User: A tryptophan stands out on the strands of the single-stranded DNA-binding protein from Demequina, where a 63-residue minibinder is modelled to sit. How do the two meet?

Target: MNDLTISVTGWVATDPKHIVGPTGTRLTSFRLASTARHFDRTRQEWTDGKTEWFTVRVFREAAINVKDSLAKGQPVVVRGRLSTHDWDSDTGQRTDLIIDADAIGHDLTKGVATFTRTQPTALGCDTEPAPEAPEASAAA

Starting binder: SKEELSEEMKAFKKQMKKEMREDIEEAREENEENEEKAEEMAEAIEALYYNLIYFLQYYFENA

Model: Nothing here is measured in a lab: structures and outcomes alike are computed predictions. That tryptophan, target Trp53, meets Glu40 and Ala44 of the binder's second helix, which runs across the strands to target loop residue Pro22. From the first helix, Glu19 and Glu30 form salt bridges with target Lys17 and Lys72, respectively.

User: What do the binder mutations p.Leu56Met, p.Tyr59Val and p.Phe60Tyr do?

Model: The design ranks far better than the start and becomes the running best. Leu56 only grazes target Gly21, whereas the longer, flexible methionine nestles against Gly21, Thr25 and Leu27. Binder positions 59 and 60 shift from target Pro22 toward Thr23, while binder Met9 and Phe12 reach that loop. A closer fit may help, but no single mutation can be credited.

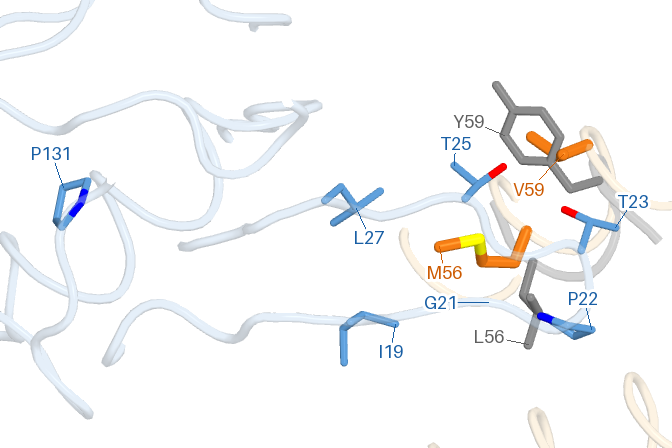
Mutations p.Leu56Met and p.Tyr59Val, old side chains gray and new ones orange, with target residues including Gly21, Pro22, Thr23 and Leu27 in blue. Here and below, any dashes link polar atoms that lie close in one sampled model; the text counts only contacts that most of the models share.

User: Building on that, what about p.Ala44Ser?

Model: It ranks about the same, so alanine stays. Serine keeps the backbone hydrogen bond to target Arg31 and the contact with Trp53, and adds another hydrogen bond to Arg31 without evident benefit.

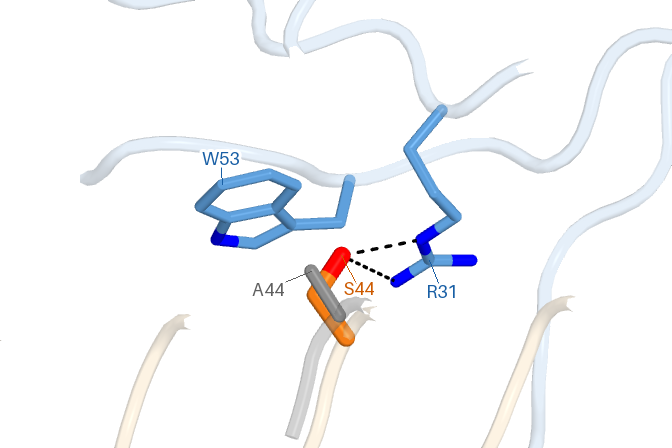
Mutation p.Ala44Ser beside target Arg31 and Trp53.

User: And p.Asn51Met?

Model: Predicted affinity increases, making this the running best. Midway along the second helix, Asn51 touches target Thr55 and hydrogen-bonds to Arg57 and His85. Methionine gives up those bonds and lies against Thr55 and Arg57, suggesting that nonpolar packing serves this spot better.

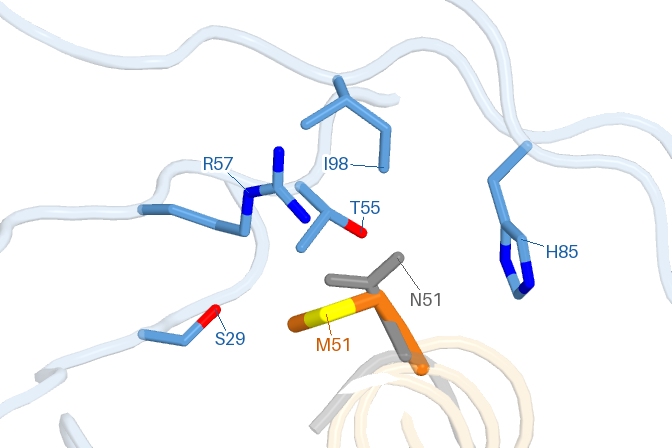
Mutation p.Asn51Met among target Thr55, Arg57 and His85.

User: How do p.Glu40Tyr, p.Glu46Val and p.Tyr60Phe fare together?

Model: They come out behind in the prediction. Tyr40 loses glutamate's hydrogen bond to target Trp53, and Val46 trades a salt bridge with target Arg94 for contact with Trp87. Either ring at binder position 60 rests on target Pro22, so the lost polar contacts seem the likelier cause.

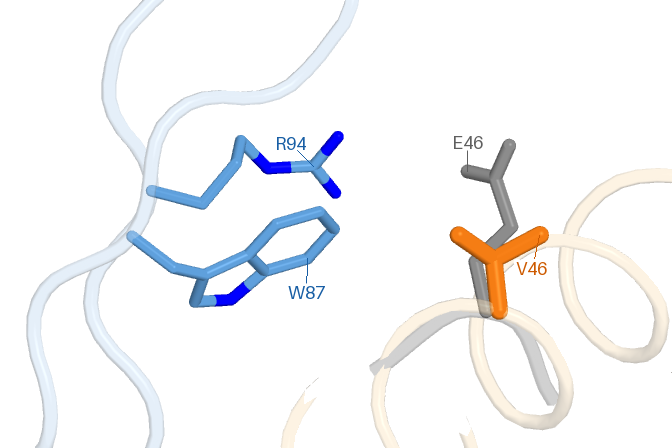
Mutation p.Glu46Val with target Trp87 and Arg94.

User: What happens with p.Tyr58Val?

Model: The ranking hardly moves, and tyrosine is retained. Valine loses the contact with target Pro134, near the chain's end, which apparently contributes little.

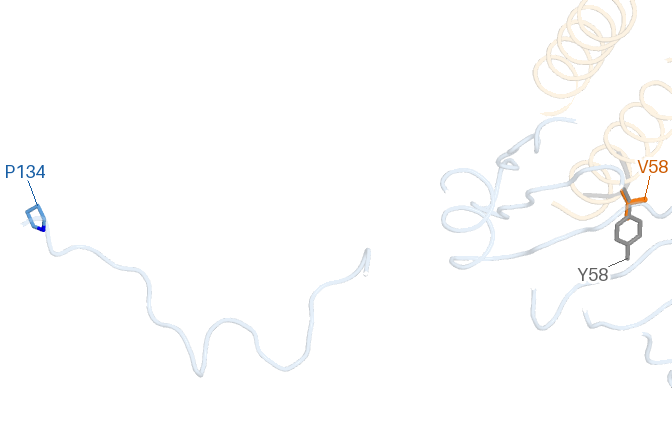
Mutation p.Tyr58Val near target Pro134.

User: What about p.Glu19Gln, p.Glu40Arg, p.Met41Phe and p.Ala44Val?

Model: This design ranks worse. Gln19 loses the salt bridge to target Lys17, and Arg40 touches target Trp53 without hydrogen-bonding. Binder position 41 stays peripheral, while Val44 adds contact with target Arg31. Removing the two glutamates may be responsible, though neither is isolated here.

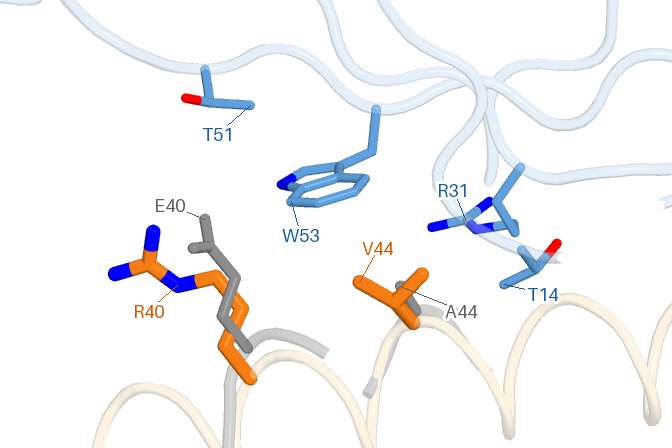
Mutations p.Ala44Val and p.Glu40Arg near target Arg31 and Trp53.

User: And p.Glu40Gln alone?

Model: Predicted affinity decreases. Glutamine is nearly the same size and still lies against target Trp53, but the hydrogen bond disappears. The charged carboxylate is probably a better acceptor for tryptophan's ring NH.

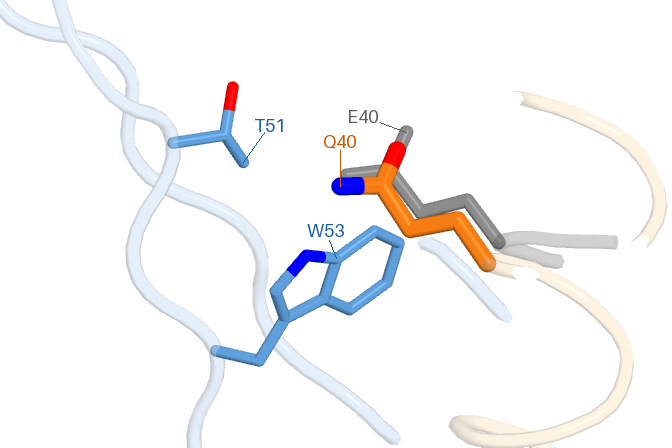
Mutation p.Glu40Gln beside target Thr51 and Trp53.

User: What does p.Asp23Glu do?

Model: The design comes out level with the running best, which stands. In the first helix, Asp23 only brushes target Lys17, and the longer glutamate finds no lasting partner, so little seems at stake.

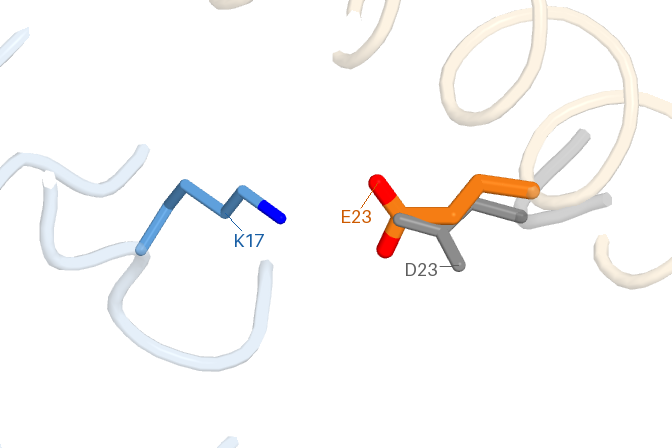
Mutation p.Asp23Glu with target Lys17.

User: How about p.Glu46Trp?

Model: It ranks worse. Glu46 sits near the like-charged target Asp90 but forms a salt bridge with Arg94. Tryptophan removes both interactions and scarcely reaches target Trp87, so its bulk apparently fails to repay the lost charge pair.

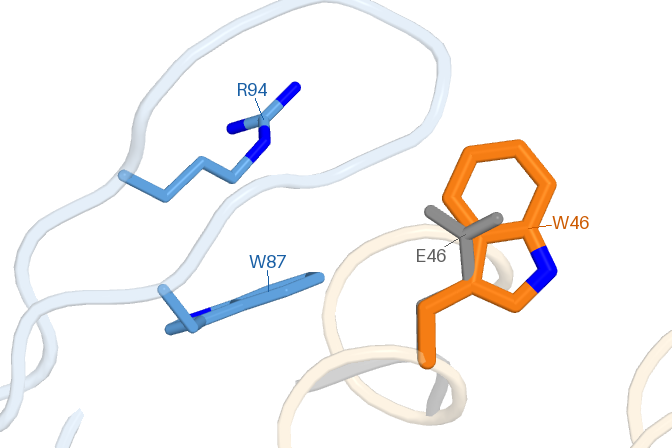
Mutation p.Glu46Trp near target Trp87 and Arg94.

User: What comes of p.Glu30Gln, p.Ala44Met and p.Tyr60Arg?

Model: The design falls far behind in the prediction. It cannot be placed reliably, so its contacts are unknown. In the running best, Glu30 pairs with target Lys72, Ala44 sits against target Trp53, and Tyr60 covers target Pro22. Methionine might crowd alanine's spot, but any of the three could be responsible.

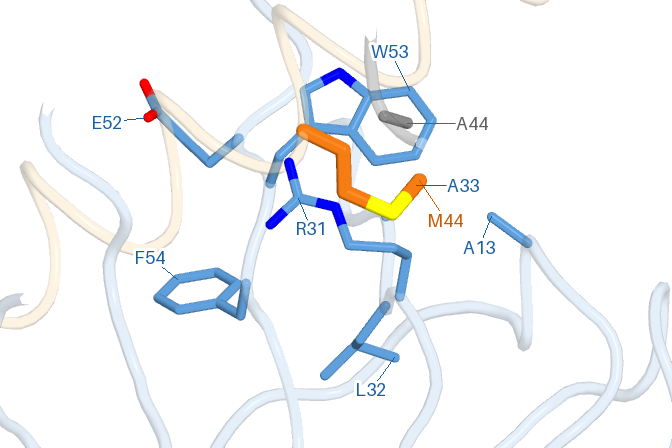
Mutation p.Ala44Met, overlaid on the earlier design's pose, near target Arg31 and Trp53.

User: And p.Phe12Val, p.Glu40Arg, p.Glu43Ala and p.Tyr60Arg?

Model: These rank far worse, with no trustworthy placement. The original side chains meet target Ile19, Trp53, Arg94 and Pro22, respectively, so the mutations may disturb the whole length of the interface. Arg60 also appears in the previous design, but neither isolates it.

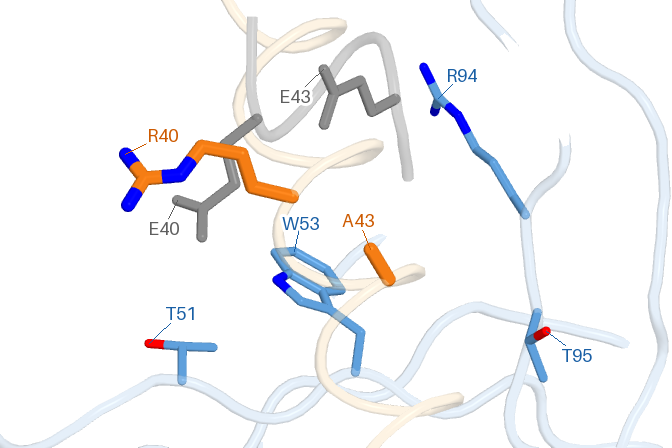
Mutations p.Glu40Arg and p.Glu43Ala, overlaid on the earlier design's pose, near target Trp53 and Arg94.

User: What about p.Glu19Lys, p.Tyr49Gly and p.Tyr60Glu?

Model: Predicted affinity decreases sharply. Binder Glu19 and Tyr49 both hold target Lys17, one by a salt bridge, the other by a hydrogen bond and packing, and neither replacement keeps a stable contact. Glu60 moves from target Pro22 to Thr23. Releasing the lysine plausibly hurts, and glycine may also loosen the helix.

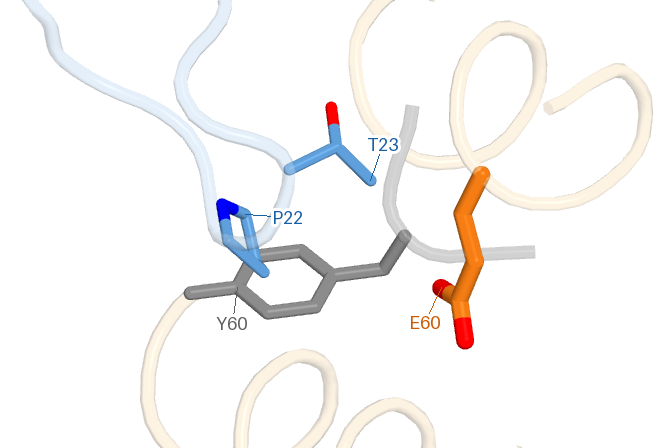
Mutation p.Tyr60Glu beside target Pro22 and Thr23.

User: How does p.Tyr49Lys fare by itself?

Model: It ranks far worse, and the binder's position becomes uncertain. Tyrosine offers target Lys17 a ring to lie against and a hydrogen-bond partner. Lysine substitutes a like charge, so lost contact and repulsion are both plausible causes.

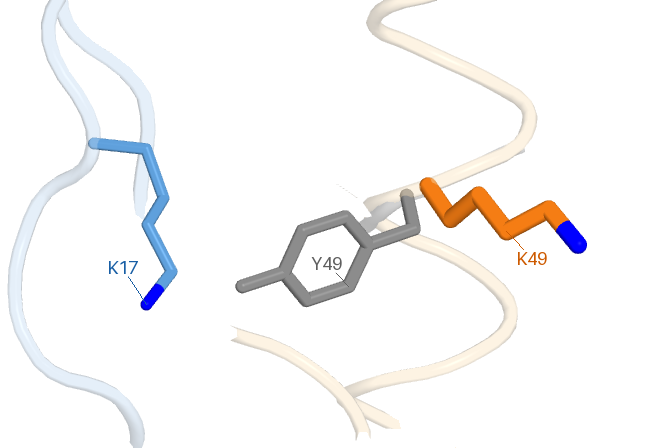
Mutation p.Tyr49Lys with target Lys17.

User: What do p.Phe12Ile, p.Glu46Leu, p.Phe55Gly and p.Ala63Gly do?

Model: Together they come out far behind in the prediction. Phe55 spans target Thr25, Leu27 and Phe59, a largely nonpolar patch that glycine cannot cover. Leu46 exchanges the target Arg94 salt bridge for contact with Trp87, Ile12 shifts from target Ile19 to Pro22, and Gly63 loses a faint loop contact. Polar links to target Lys17, Arg31 and Trp53 also vanish, suggesting a broad disturbance.

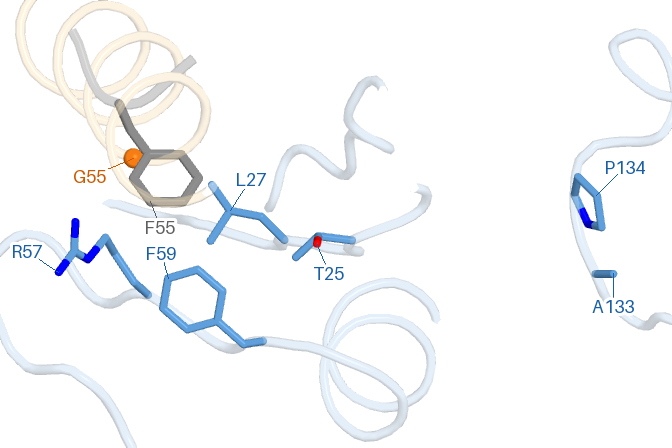
Mutation p.Phe55Gly near target Thr25, Leu27, Arg57 and Phe59.

User: And p.Met56Val?

Model: This one ranks far worse. Methionine lies against target Ile19 and Gly21, whereas valine touches Pro22, and binder Phe55 and Val59 lose contact with target Thr25 and Pro22, respectively. Since the starting leucine also makes little contact, a long, unbranched side chain seems to fit here.

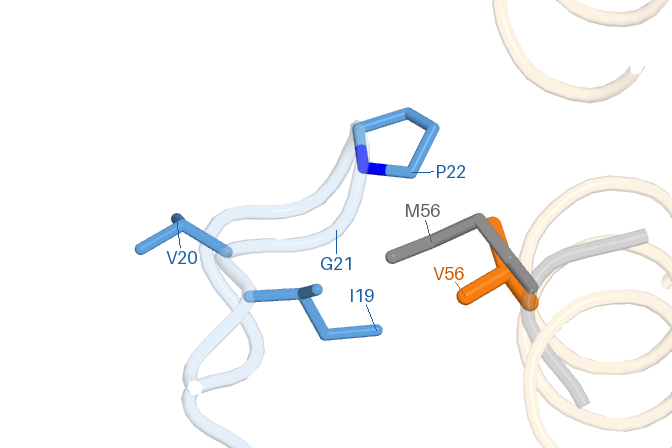
Mutation p.Met56Val beside target Ile19, Gly21 and Pro22.

User: What happens with p.Glu19Tyr, p.Glu43Ala, p.Glu46Val and p.Phe55Leu?

Model: Predicted affinity decreases greatly. The salt bridges to target Lys17 and Arg94 are gone. Leu55 still reaches target Phe59 and picks up Ala139, but leaves Thr25 and Leu27, while binder Ala44 loses target Arg31 and Trp53. The losses probably add up, in unknown shares.

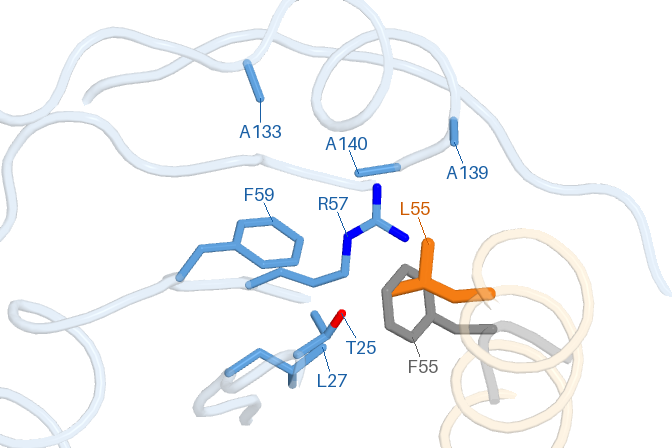
Mutation p.Phe55Leu among target Thr25, Leu27, Phe59 and Ala139.

User: How about p.Asp23Glu, p.Glu46Ile and p.Val59Tyr?

Model: The design ranks worse. Glu23 merely skims target Asp15, and Tyr59 meets target Pro22 as valine does, although binder Phe55 loses target Thr25. Ile46 contacts target Trp87 but forfeits the Arg94 salt bridge, a possible cause consistent with the other replacements there.

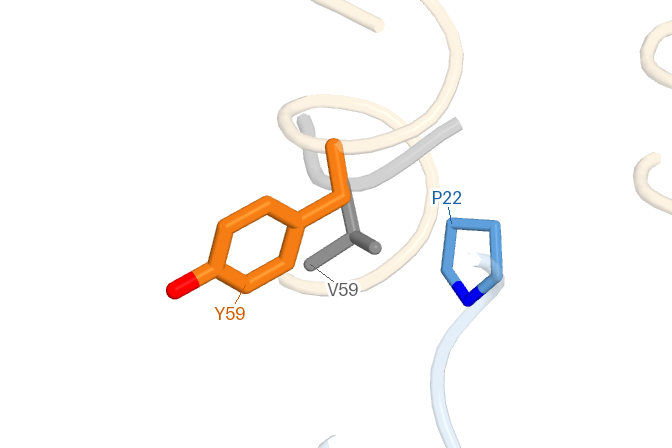
Mutation p.Val59Tyr next to target Pro22.

User: What about p.Glu4Gln, p.Ala42Val, p.Glu43Arg and p.Tyr54Asp?

Model: This design comes out ahead in the prediction and becomes the running best. Tyr54 rests on target His85 and Pro134, while the smaller aspartate keeps the His85 contact and adds a hydrogen bond to it. Arg43 stays against target Arg94, with a backbone hydrogen bond replacing the salt bridge. Binder Met51 now reaches target His85, and binder Glu46 is no longer close to target Asp90. Binder positions 4 and 42 have no stable target contact before or after. The new hydrogen bonds may explain the gain, but neither is tested alone.

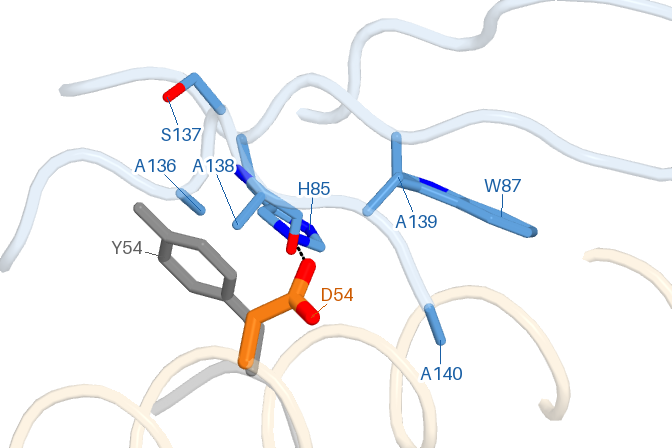
Mutation p.Tyr54Asp near target His85 and Trp87.

User: And p.Tyr50Ile on that design?

Model: Predicted affinity is essentially unchanged, so tyrosine stays. Both side chains lie against target Trp87, suggesting that nonpolar contact suffices without an aromatic ring.

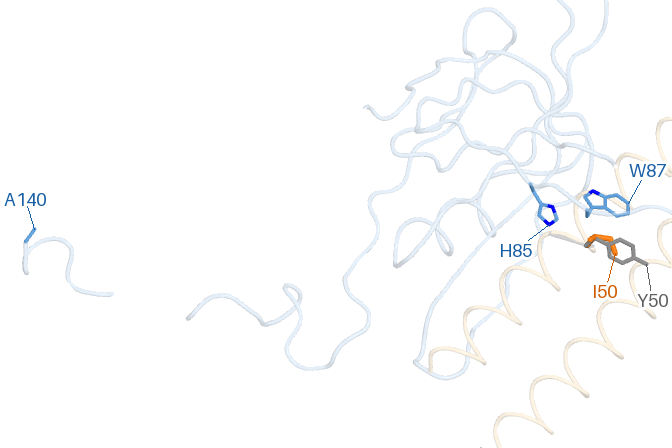
Mutation p.Tyr50Ile beside target His85 and Trp87.

User: Which design is best overall?

Model: It carries p.Glu4Gln, p.Ala42Val, p.Glu43Arg, p.Asn51Met, p.Tyr54Asp, p.Leu56Met, p.Tyr59Val and p.Phe60Tyr. It ranks far better than the start, and its interface is predicted with confidence.

Final binder: SKEQLSEEMKAFKKQMKKEMREDIEEAREENEENEEKAEEMVRAIEALYYMLIDFMQYVYENA

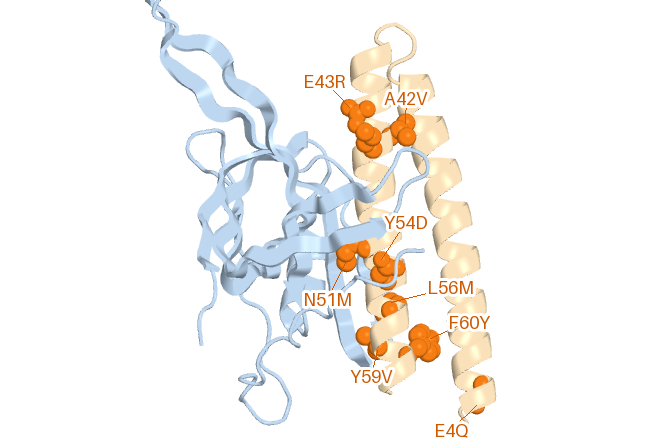
The final complex, target pale blue and binder pale orange, with side chains that differ from the start as orange spheres.

User: So what does this target want from a binder?

Model: The predictions favor a helix laid across the strands, with nonpolar packing flanked by polar anchors. Single mutations give the clearest support for the binder's two flexible methionines, Met51 against target Arg57 and His85 and Met56 against target Ile19 and Gly21. They also favor Tyr49 at target Lys17, Glu40 at target Trp53, and Glu46 at target Arg94.

Combined mutations suggest, less firmly, keeping aromatic Phe55 over target Leu27 and Phe59, acidic Glu19 by target Lys17, and a ring at binder position 60 on target Pro22. Binder Arg43 and Asp54 are favored only as part of a group. Binder position 44 accepts small alanine or serine, and positions 23, 50 and 58 tolerate the replacements tried.

The predictions argue against shortening Met56, stripping away Phe55's ring, facing target Lys17 with another lysine, or trading the binder's anchoring glutamates for hydrophobic side chains simply because a target tryptophan lies nearby.